A nanobody on a putative redox protein, edit by edit

Our target is a putative redox protein, annotated as a regulator of disulfide bond formation, from Desulfomonile tiedjei; the sequence we use may be one domain of it. Our binder is a nanobody of 125 residues. Keep one thing in mind throughout: both the structures and the outcomes are computed by a model, and none of this is measured in a laboratory.

Target sequence: MDKAGLTALKPKRVIDARWTPCPGPLLEAKDGIGHLKEGDVLEIRSHDPGAPGDISAWARKTGHEFLGFITSQGCDRIFIRKKNHL
Starting nanobody, our first template: QVQLQESGGGTVQPGGSLKLSCSAAPEISRNIAFAGWFRQAPGQEREFVAGIHVPLDFIYYADSVKGRFTISRDNAMNAVYLQMNSVKAEDTAVYYCAARVRLPLDEPGESPPYWGQGTQVTVSS

In silico complex, binder last:
Amino acid sequence: MDKAGLTALKPKRVIDARWTPCPGPLLEAKDGIGHLKEGDVLEIRSHDPGAPGDISAWARKTGHEFLGFITSQGCDRIFIRKKNHL
Amino acid sequence: QVQLQESGGGTVQPGGSLKLSCSAAPEISRNIAFAGWFRQAPGQEREFVAGIHVPLDFIYYADSVKGRFTISRDNAMNAVYLQMNSVKAEDTAVYYCAARVRLPLDEPGESPPYWGQGTQVTVSS
């Protein structure tokens, strides 16, 4: 998804994980996605440059949709759509 | 309004021990999802020390304190602790507690952390 599409998203939940290093942002994504319904979007905010890659890999392995991330002023806004109702 | 309050700071000799506590208002303490300790020495950026992710039961530490410090939580006291052992001069800093609380399951919104006001730890001979 391109930057314009990501900016237009309306996340059901936003978790500020900028205060913690890895694996904090990933832990927040794992926990946060469990509280959402299929189709809901979770936004994780992180300063740790490893977080987008870690969360992307986790989302692929668990069947959630990694929508992408936006980087601005050293802060990443990472977007995941809840999937996988297995 | 004070959401988190650190206590237990003070002066300790090198090699000594000190235990820090972080207490929260009851509404906050019942809903802690992720708690951590941070520290800041004069002229330095605030740095991560230890974290505990409560739902996932995951604890991790900065390399500089691994093996010397222990983060823990007491459900009965609704408190988070930092046990500091084998302290060094470089551990001198203001220590901050931070915590993210979970929102109600069906409530949308942003879930930022709360921060305490800090407690001074001074390691001196």

Now the site. On the target, a loop at K10 to K12 leads into a strand, R13 to D16. A second loop, W19 to P23, runs into a helix carrying G24, L27, E28, K30, D31 and H35. So the binder meets greasy surface at W19, P21, P23 and L27, acid at E28 and D31, and base at K10, K12 and R13.

In the starting pose, binder F34 in CDR1 covers target W19, T20, G24 and E28. From CDR2, binder H53, L56, F58 and Y60 line up along target P23 and the helix. In CDR3, binder R100 forms a salt bridge with target E28, E110 forms one with target R45, and P113 rests on target W19. We change this binder step by step, always comparing with the template, the best design so far.

1. The first edit is Y to E at position 60, in CDR2. This mutant ranks far worse than the template, which stays as it is. In the template, binder Y60 hydrogen-bonds to the backbone of target P21 and G24 and lies against target P23. The model cannot place E60 with confidence, so we have no new contacts to read. A likely reason is that glutamate has no aromatic ring to offer the proline.

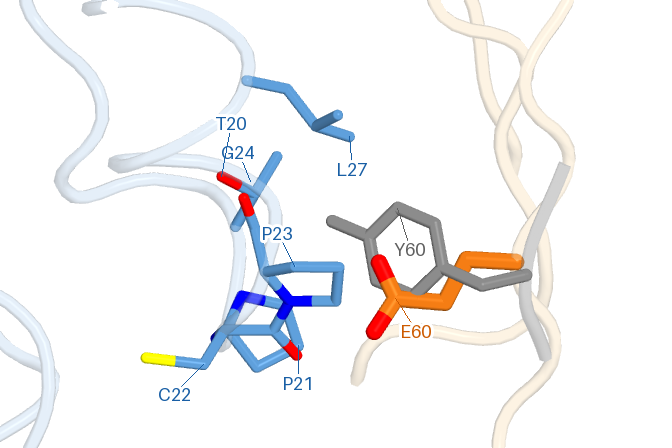
Close-up of Y60E, laid onto the earlier design's pose, with the old side chain gray, the new one orange, and target residues including P21, P23 and G24 blue. In every panel, a dashed line is a polar contact in that particular model; the discussion ignores those that don't recur across predictions.

2. Four edits come together: F to L at position 34 in CDR1, P to K at position 55 in CDR2, and P to Y at position 108 and S to D at position 111 in CDR3. The mutant ranks better, and all four edits enter the template. Binder L34 keeps target W19 and E28 but gives up T20 and G24. K55 forms a salt bridge with target D31, where P55 only packed. D111 forms a salt bridge with target R13 and a backbone-to-backbone hydrogen bond with V14, while Y108, like P108, stays loosely near K12. Elsewhere, binder R102 gains a salt bridge with target D31, and Y60 trades its bonds to the P21 and G24 backbone for one to T20. The new pairs of opposite charge probably help, but we cannot say which edit matters most.

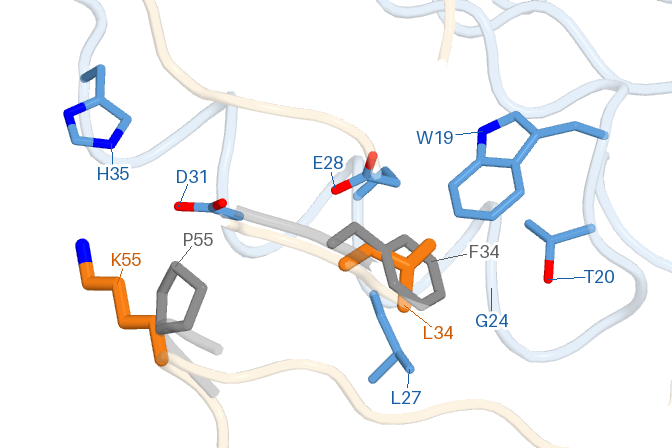
Close-up of F34L and P55K, with target residues including W19, E28 and D31.

3. Back to position 60, with Y to E in the new template. Again the mutant ranks far worse, and the template is unchanged. Here binder Y60 hydrogen-bonds to target T20 and packs against P23 and L27. E60 once more has no reliable placement. The inference is the same: a charged, ringless side chain is a poor stand-in for tyrosine beside proline and leucine.

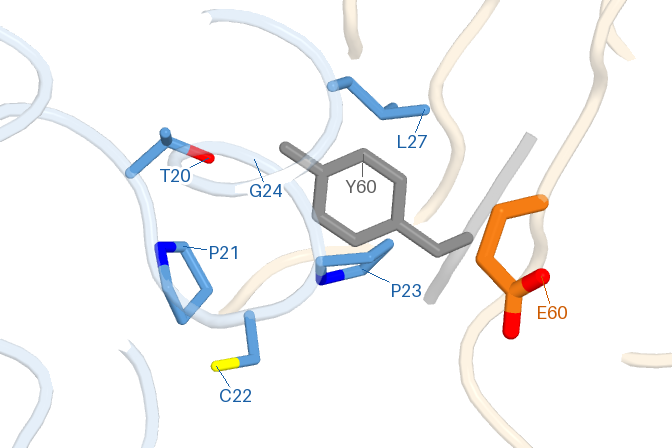
Close-up of Y60E in the second template, with target residues including T20, P23 and L27.

4. Next, R to S at position 100, in CDR3. This edit is predicted to be tolerated: the mutant ranks about level with the template, and we do not carry it forward. Binder R100 forms salt bridges with target E28 and D31 and packs against I15, but it also sits near R13, which has the same charge. S100 is much smaller, yet it hydrogen-bonds to target E28 and touches W19. Losing the awkward neighbor R13 may offset the lost salt bridges.

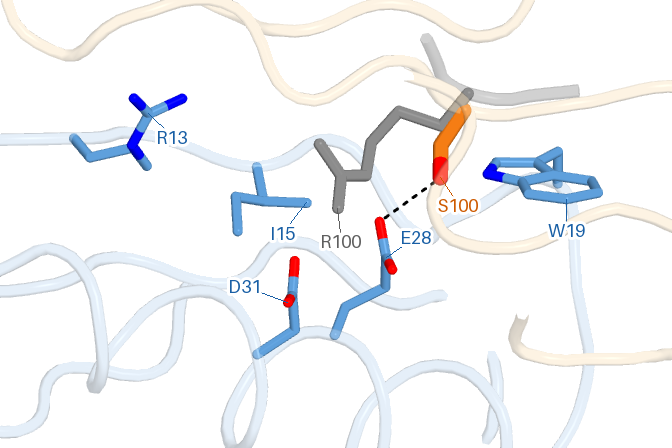
Close-up of R100S, with target residues R13, I15, W19, E28 and D31.

5. Three edits now: F to L at position 58 in CDR2, and A to V at position 99 and D to N at position 111 in CDR3. Together they are predicted to destabilize the complex strongly, so the template stands. Binder L58 keeps target L27 but loses P23. V99 has no lasting contact, and A99 had only a slight one with W19. N111 loses both the salt bridge with target R13 and the backbone bond to V14. Asparagine is neutral, so the lost charge pairing is a plausible cause, but the three edits are not separated here.

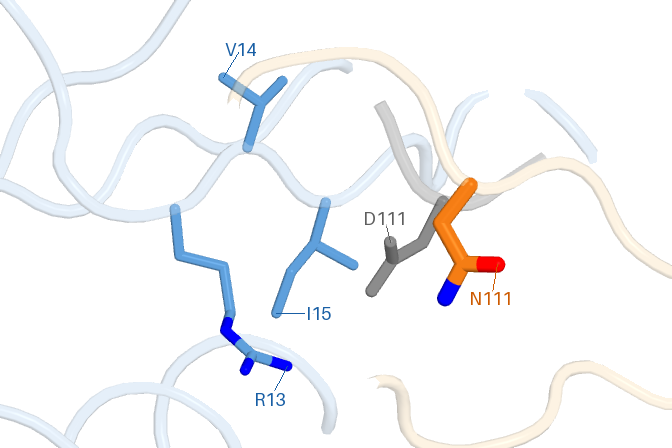
Close-up of D111N, with target residues R13, V14 and I15.

6. A single edit in CDR1: A to D at position 35. It is computed to be unfavorable, and we leave it behind. Binder A35 only brushes target W19, and D35 has no steady contact at all. The larger differences are nearby: binder L34 loses target E28, H53 loses L27 and L56 loses K30, while F48 and Y60 pick up T20. A charged side chain perhaps fits poorly next to a greasy tryptophan.

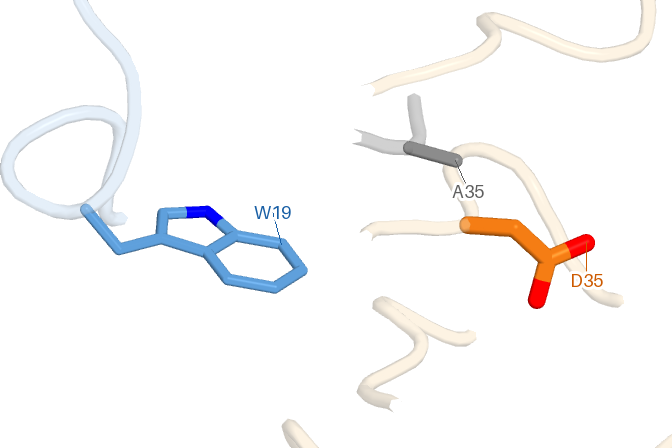
Close-up of A35D, with target residue W19.

7. P to I at position 113, near the end of CDR3. The mutant ranks better, and I113 joins the template. Both the old proline and the new isoleucine pack against target W19, so the contacts at this position do not explain the gain. Around it, binder R100 now touches target W19 and hydrogen-bonds to the backbone of D16, though it loses its salt bridge with D31. Isoleucine's slightly bulkier greasy side chain may suit the tryptophan, but that is only a guess.

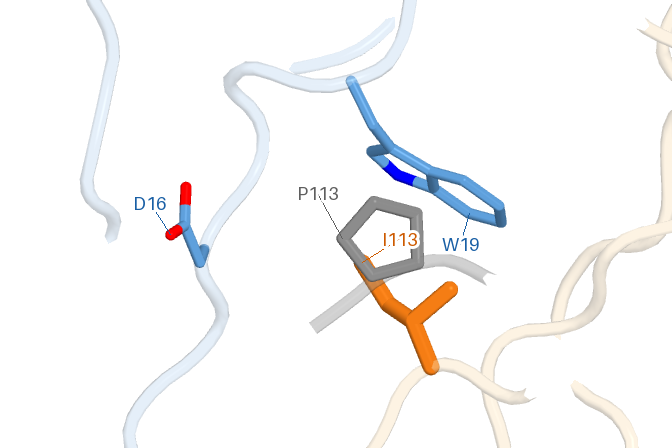
Close-up of P113I, with target residues D16 and W19.

8. Four edits: L to H at position 34, L to V at position 56, R to Y at position 100 and L to Q at position 103. This combination is predicted to be highly damaging, and none of it is kept. Some contacts look healthy: binder H34 hydrogen-bonds to target E28, and Y100 still reaches I15, D16, W19 and E28. But Y100 has no charge for a salt bridge with E28, V56 loses L27 and K30, and Q103 loses its packing and backbone hydrogen bond at R13. The lost leucine contacts may contribute, though nothing here isolates them.

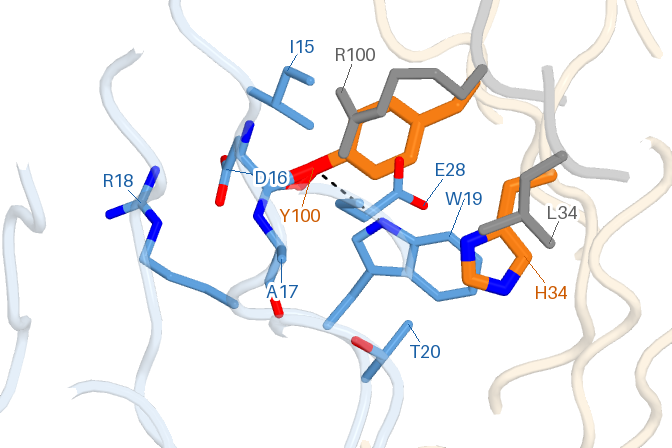
Close-up of R100Y and L34H, with target residues including I15, D16, W19 and E28.

9. We return to Y to E at position 60, now in the template with I113. This time the edit is predicted to be tolerated, about level with the template, which we keep. Binder Y60 packs against target P23 and L27, with no side-chain hydrogen bond to lose. E60 is now placed, and it keeps L27 but not P23. The missing hydrogen bond may be why the cost vanishes, so the penalty at position 60 seems to depend on the surrounding design.

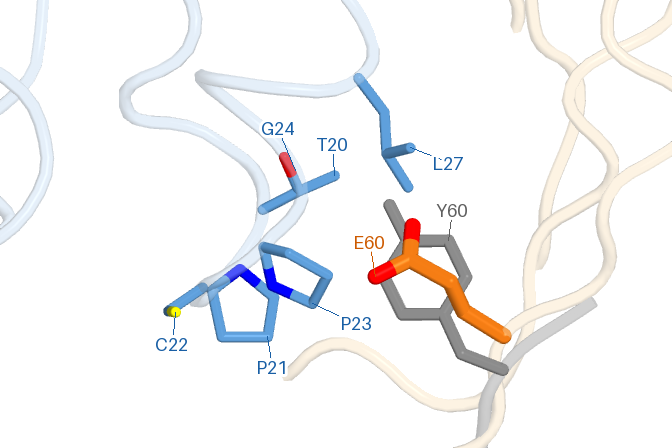
Close-up of Y60E in the template with I113, with target residues including P23, G24 and L27.

10. D to L at position 111, on its own. The mutant ranks far worse, and the template does not move. Binder D111 has a salt bridge with target R13 and a backbone bond to V14. L111 keeps the backbone bond and adds packing on I15, but the salt bridge is gone. Because this edit stands alone, the drop belongs to it, and losing the negative charge opposite R13 is the natural inference.

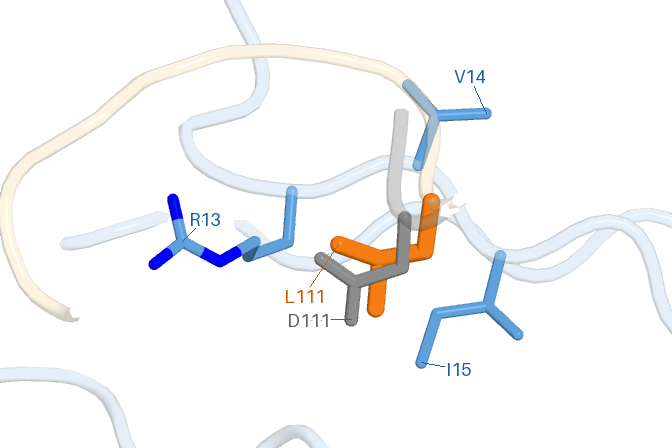
Close-up of D111L, with target residues R13, V14 and I15.

11. Four edits: L to D at position 34, F to Y at position 58, R to P at position 102 and L to I at position 105. Together they are computed to be strongly unfavorable, and we drop them all. Binder D34 still meets target W19 but brings a negative charge close to E28, which is also negative. P102 loses the salt bridge with target D31 and the packing on H35. Y58 keeps P23 and L27, and I105 keeps its backbone bond to K12 but loses H35. The charge changes at 34 and 102 are the likelier suspects.

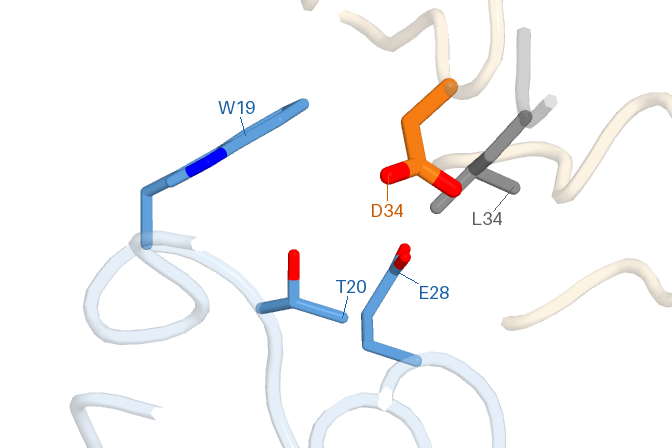
Close-up of L34D, with target residues W19, T20 and E28.

12. Three edits: L to F at position 34, R to K at position 102 and Y to E at position 108. The mutant ranks far worse, so the template holds. Binder F34 packs against target T20 rather than W19 and E28. K102 keeps the positive charge but loses both D31 and H35. E108 gains a salt bridge with target K12 yet gives up the packing on K10 and P11 that Y108 has in this template. One new salt bridge evidently does not rescue the set, and the individual shares stay unknown.

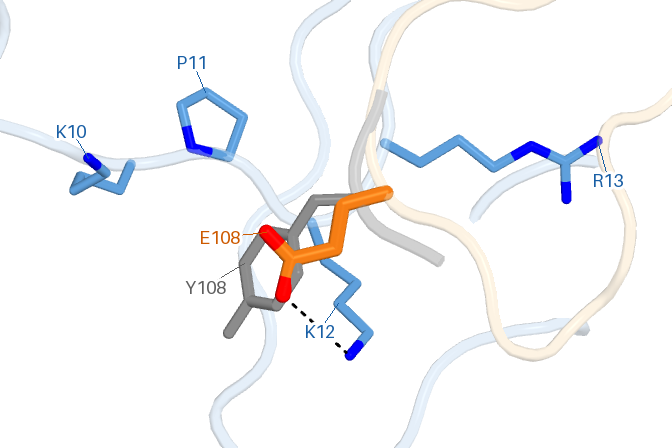
Close-up of Y108E, with target residues K10, P11, K12 and R13.

13. Y to F at position 60, L to F at position 105 and D to N at position 111. This trio is predicted to destabilize the complex strongly and is not adopted. Binder F60 actually touches more of the target: P21, P23, G24 and L27. F105 loses its contacts with K12 and H35, and N111 again loses the salt bridge with target R13. The neutral residue at 111 fits the pattern seen with leucine there, though the other two edits may also contribute.

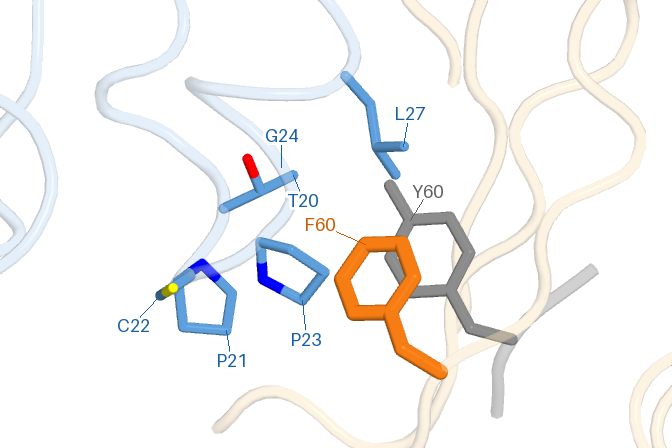
Close-up of Y60F, with target residues including P21, P23, G24 and L27.

14. L to F at position 34, F to Y at position 58 and L to P at position 105. The mutant ranks better, and all three edits become part of the template. Binder F34 rests on target T20, and Y58 packs against P23 and L27 just as F58 did. P105 gives up its packing on H35 and its backbone bond to K12. Elsewhere, binder R46 reaches target W19 and H53 reaches G24. These contacts do not clearly explain the gain, and the three edits cannot be ranked against each other.

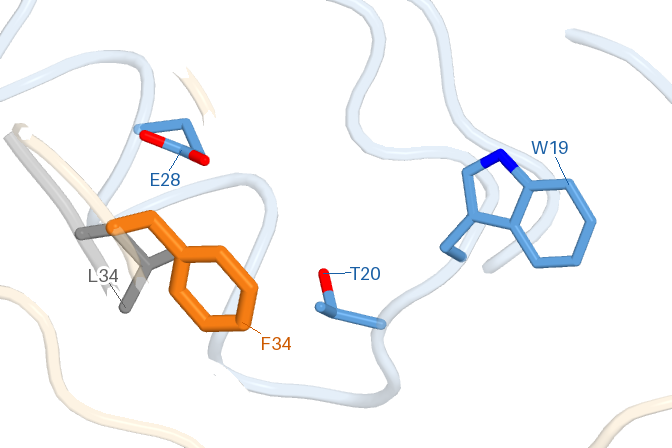
Close-up of L34F, with target residues W19, T20 and E28.

15. G to Y at position 109, in CDR3. This single edit is predicted to be highly damaging, and the template stays put. Binder G109 makes backbone-to-backbone hydrogen bonds with target K12 and V14. Y109 packs against K12, R13 and V14 but keeps only the V14 backbone bond. Tyrosine is far larger than glycine, so its bulk probably disturbs this close backbone pairing.

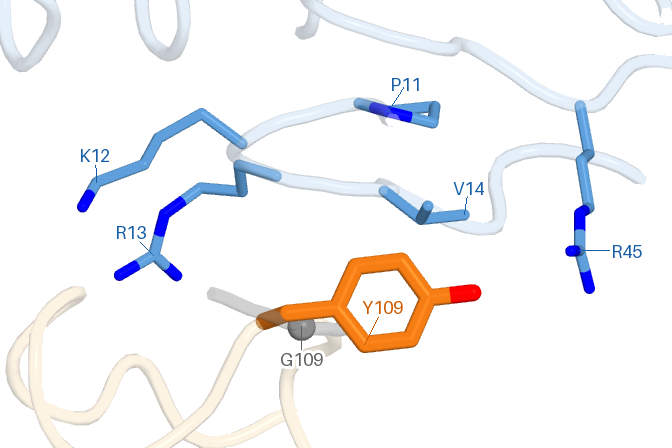
Close-up of G109Y, with target residues including K12, R13 and V14.

16. L to V at position 56, Y to L at position 60 and G to D at position 109. The combination ranks far worse, and nothing is carried over. In the template, binder L56 packs against target L27, Y60 against P21, P23 and G24, and G109 pairs with the backbone of K12 and V14. The model gives no trustworthy placement for any of the three replacements, so the contacts cannot tell us which one hurts.

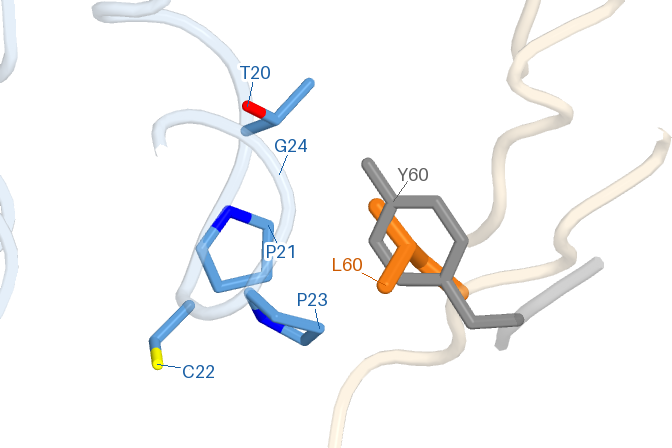
Close-up of Y60L, with target residues including P21, P23 and G24.

17. F to Y at position 34, D to E at position 106 and E to V at position 107. The mutant ranks worse, and the template is retained. Binder Y34 holds target T20 and even adds W19. E106 and V107 keep the backbone hydrogen bonds to K12 and R13 that D106 and E107 make. Away from the edits, R46 loses target W19 and H53 loses G24. The contacts leave this result largely unexplained.

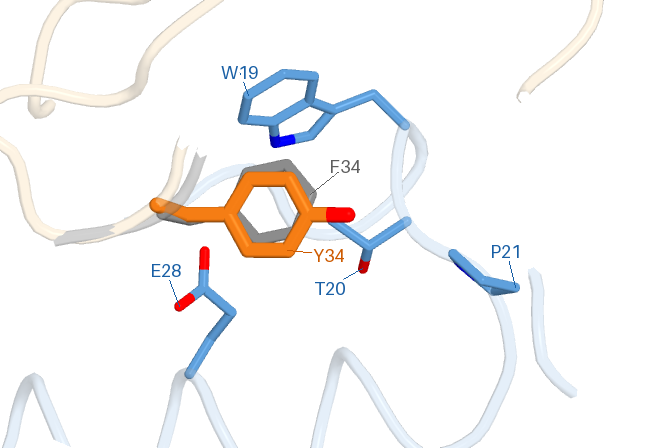
Close-up of F34Y, with target residues including W19, T20 and E28.

18. H to I at position 53, in CDR2. It is computed to be unfavorable, and H53 stays. Binder H53 packs against target G24, L27 and E28. I53 keeps L27 and E28 and swaps G24 for D31. Isoleucine is purely greasy, so it is probably a weaker partner for a surface that includes acidic E28 and D31.

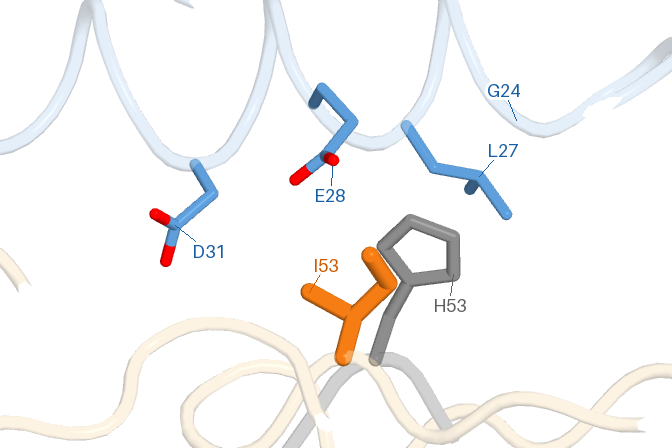
Close-up of H53I, with target residues G24, L27, E28 and D31.

19. R to N at position 102, in CDR3. This edit is predicted to destabilize the complex, and the template is kept. Binder R102 forms a salt bridge with target D31 and packs against H35. N102 keeps H35 but, being neutral, cannot pair with D31. That lost charge pair is the simplest explanation.

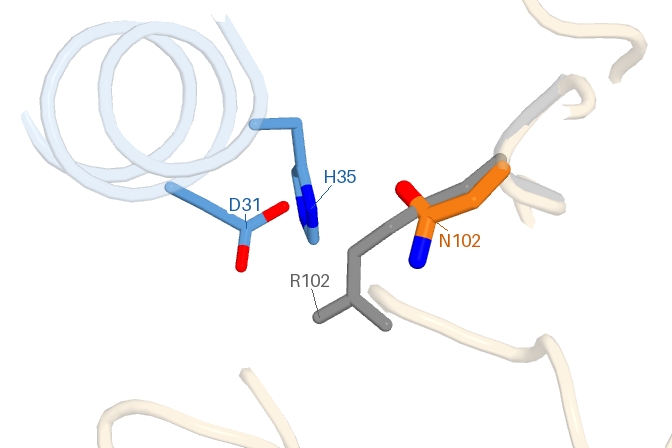
Close-up of R102N, with target residues D31 and H35.

So the template left standing is the one set by mutant 14, and it ranks far better than the starting nanobody. It differs from the start by K55, Y58, P105, Y108, D111 and I113; position 34 has gone to leucine and back to phenylalanine.

Best design: QVQLQESGGGTVQPGGSLKLSCSAAPEISRNIAFAGWFRQAPGQEREFVAGIHVKLDYIYYADSVKGRFTISRDNAMNAVYLQMNSVKAEDTAVYYCAARVRLPPDEYGEDPIYWGQGTQVTVSS

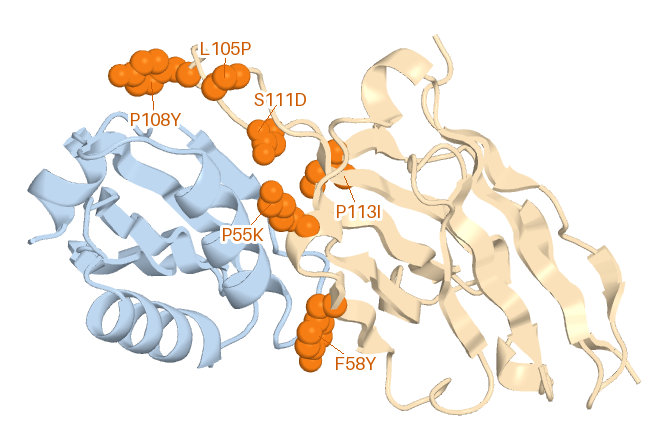
The whole final complex, with the target pale blue, the binder pale orange, and side chains that differ from the start shown as orange spheres.

What, then, does this target want from a binder? The predictions favor opposite charges first. Binder position 111 wants aspartate facing target R13: leucine alone is far worse, and asparagine appears only in mutants that rank far worse. Position 102 wants arginine facing target D31: asparagine alone is worse, and proline and lysine, which also lose that salt bridge, sit in poor combinations. Position 100 is more relaxed, since serine is tolerated. K55 arrives with a favorable set, but its salt bridge with D31 is absent from the final pose, so its value stays open.

Next, the predictions favor matching the greasy and aromatic surface. Position 34 accepts phenylalanine or leucine near target W19 and T20, while aspartate there appears only in a far worse combination. Position 58 takes phenylalanine or tyrosine against P23 and L27. Position 60 is safest as tyrosine, although glutamate is tolerated in one template. Position 56 looks best as leucine, since valine appears only in far worse sets. Isoleucine at 113 beats proline, histidine at 53 beats isoleucine, and Y108 offers a broad surface to K10, P11 and K12.

Finally, leave room where the backbones meet. Position 109 favors glycine beside target K12 and V14, and position 35 favors small alanine over aspartate. The predictions advise against bulk at 109, against removing the charges at 111 and 102, and against placing a negative charge near target E28.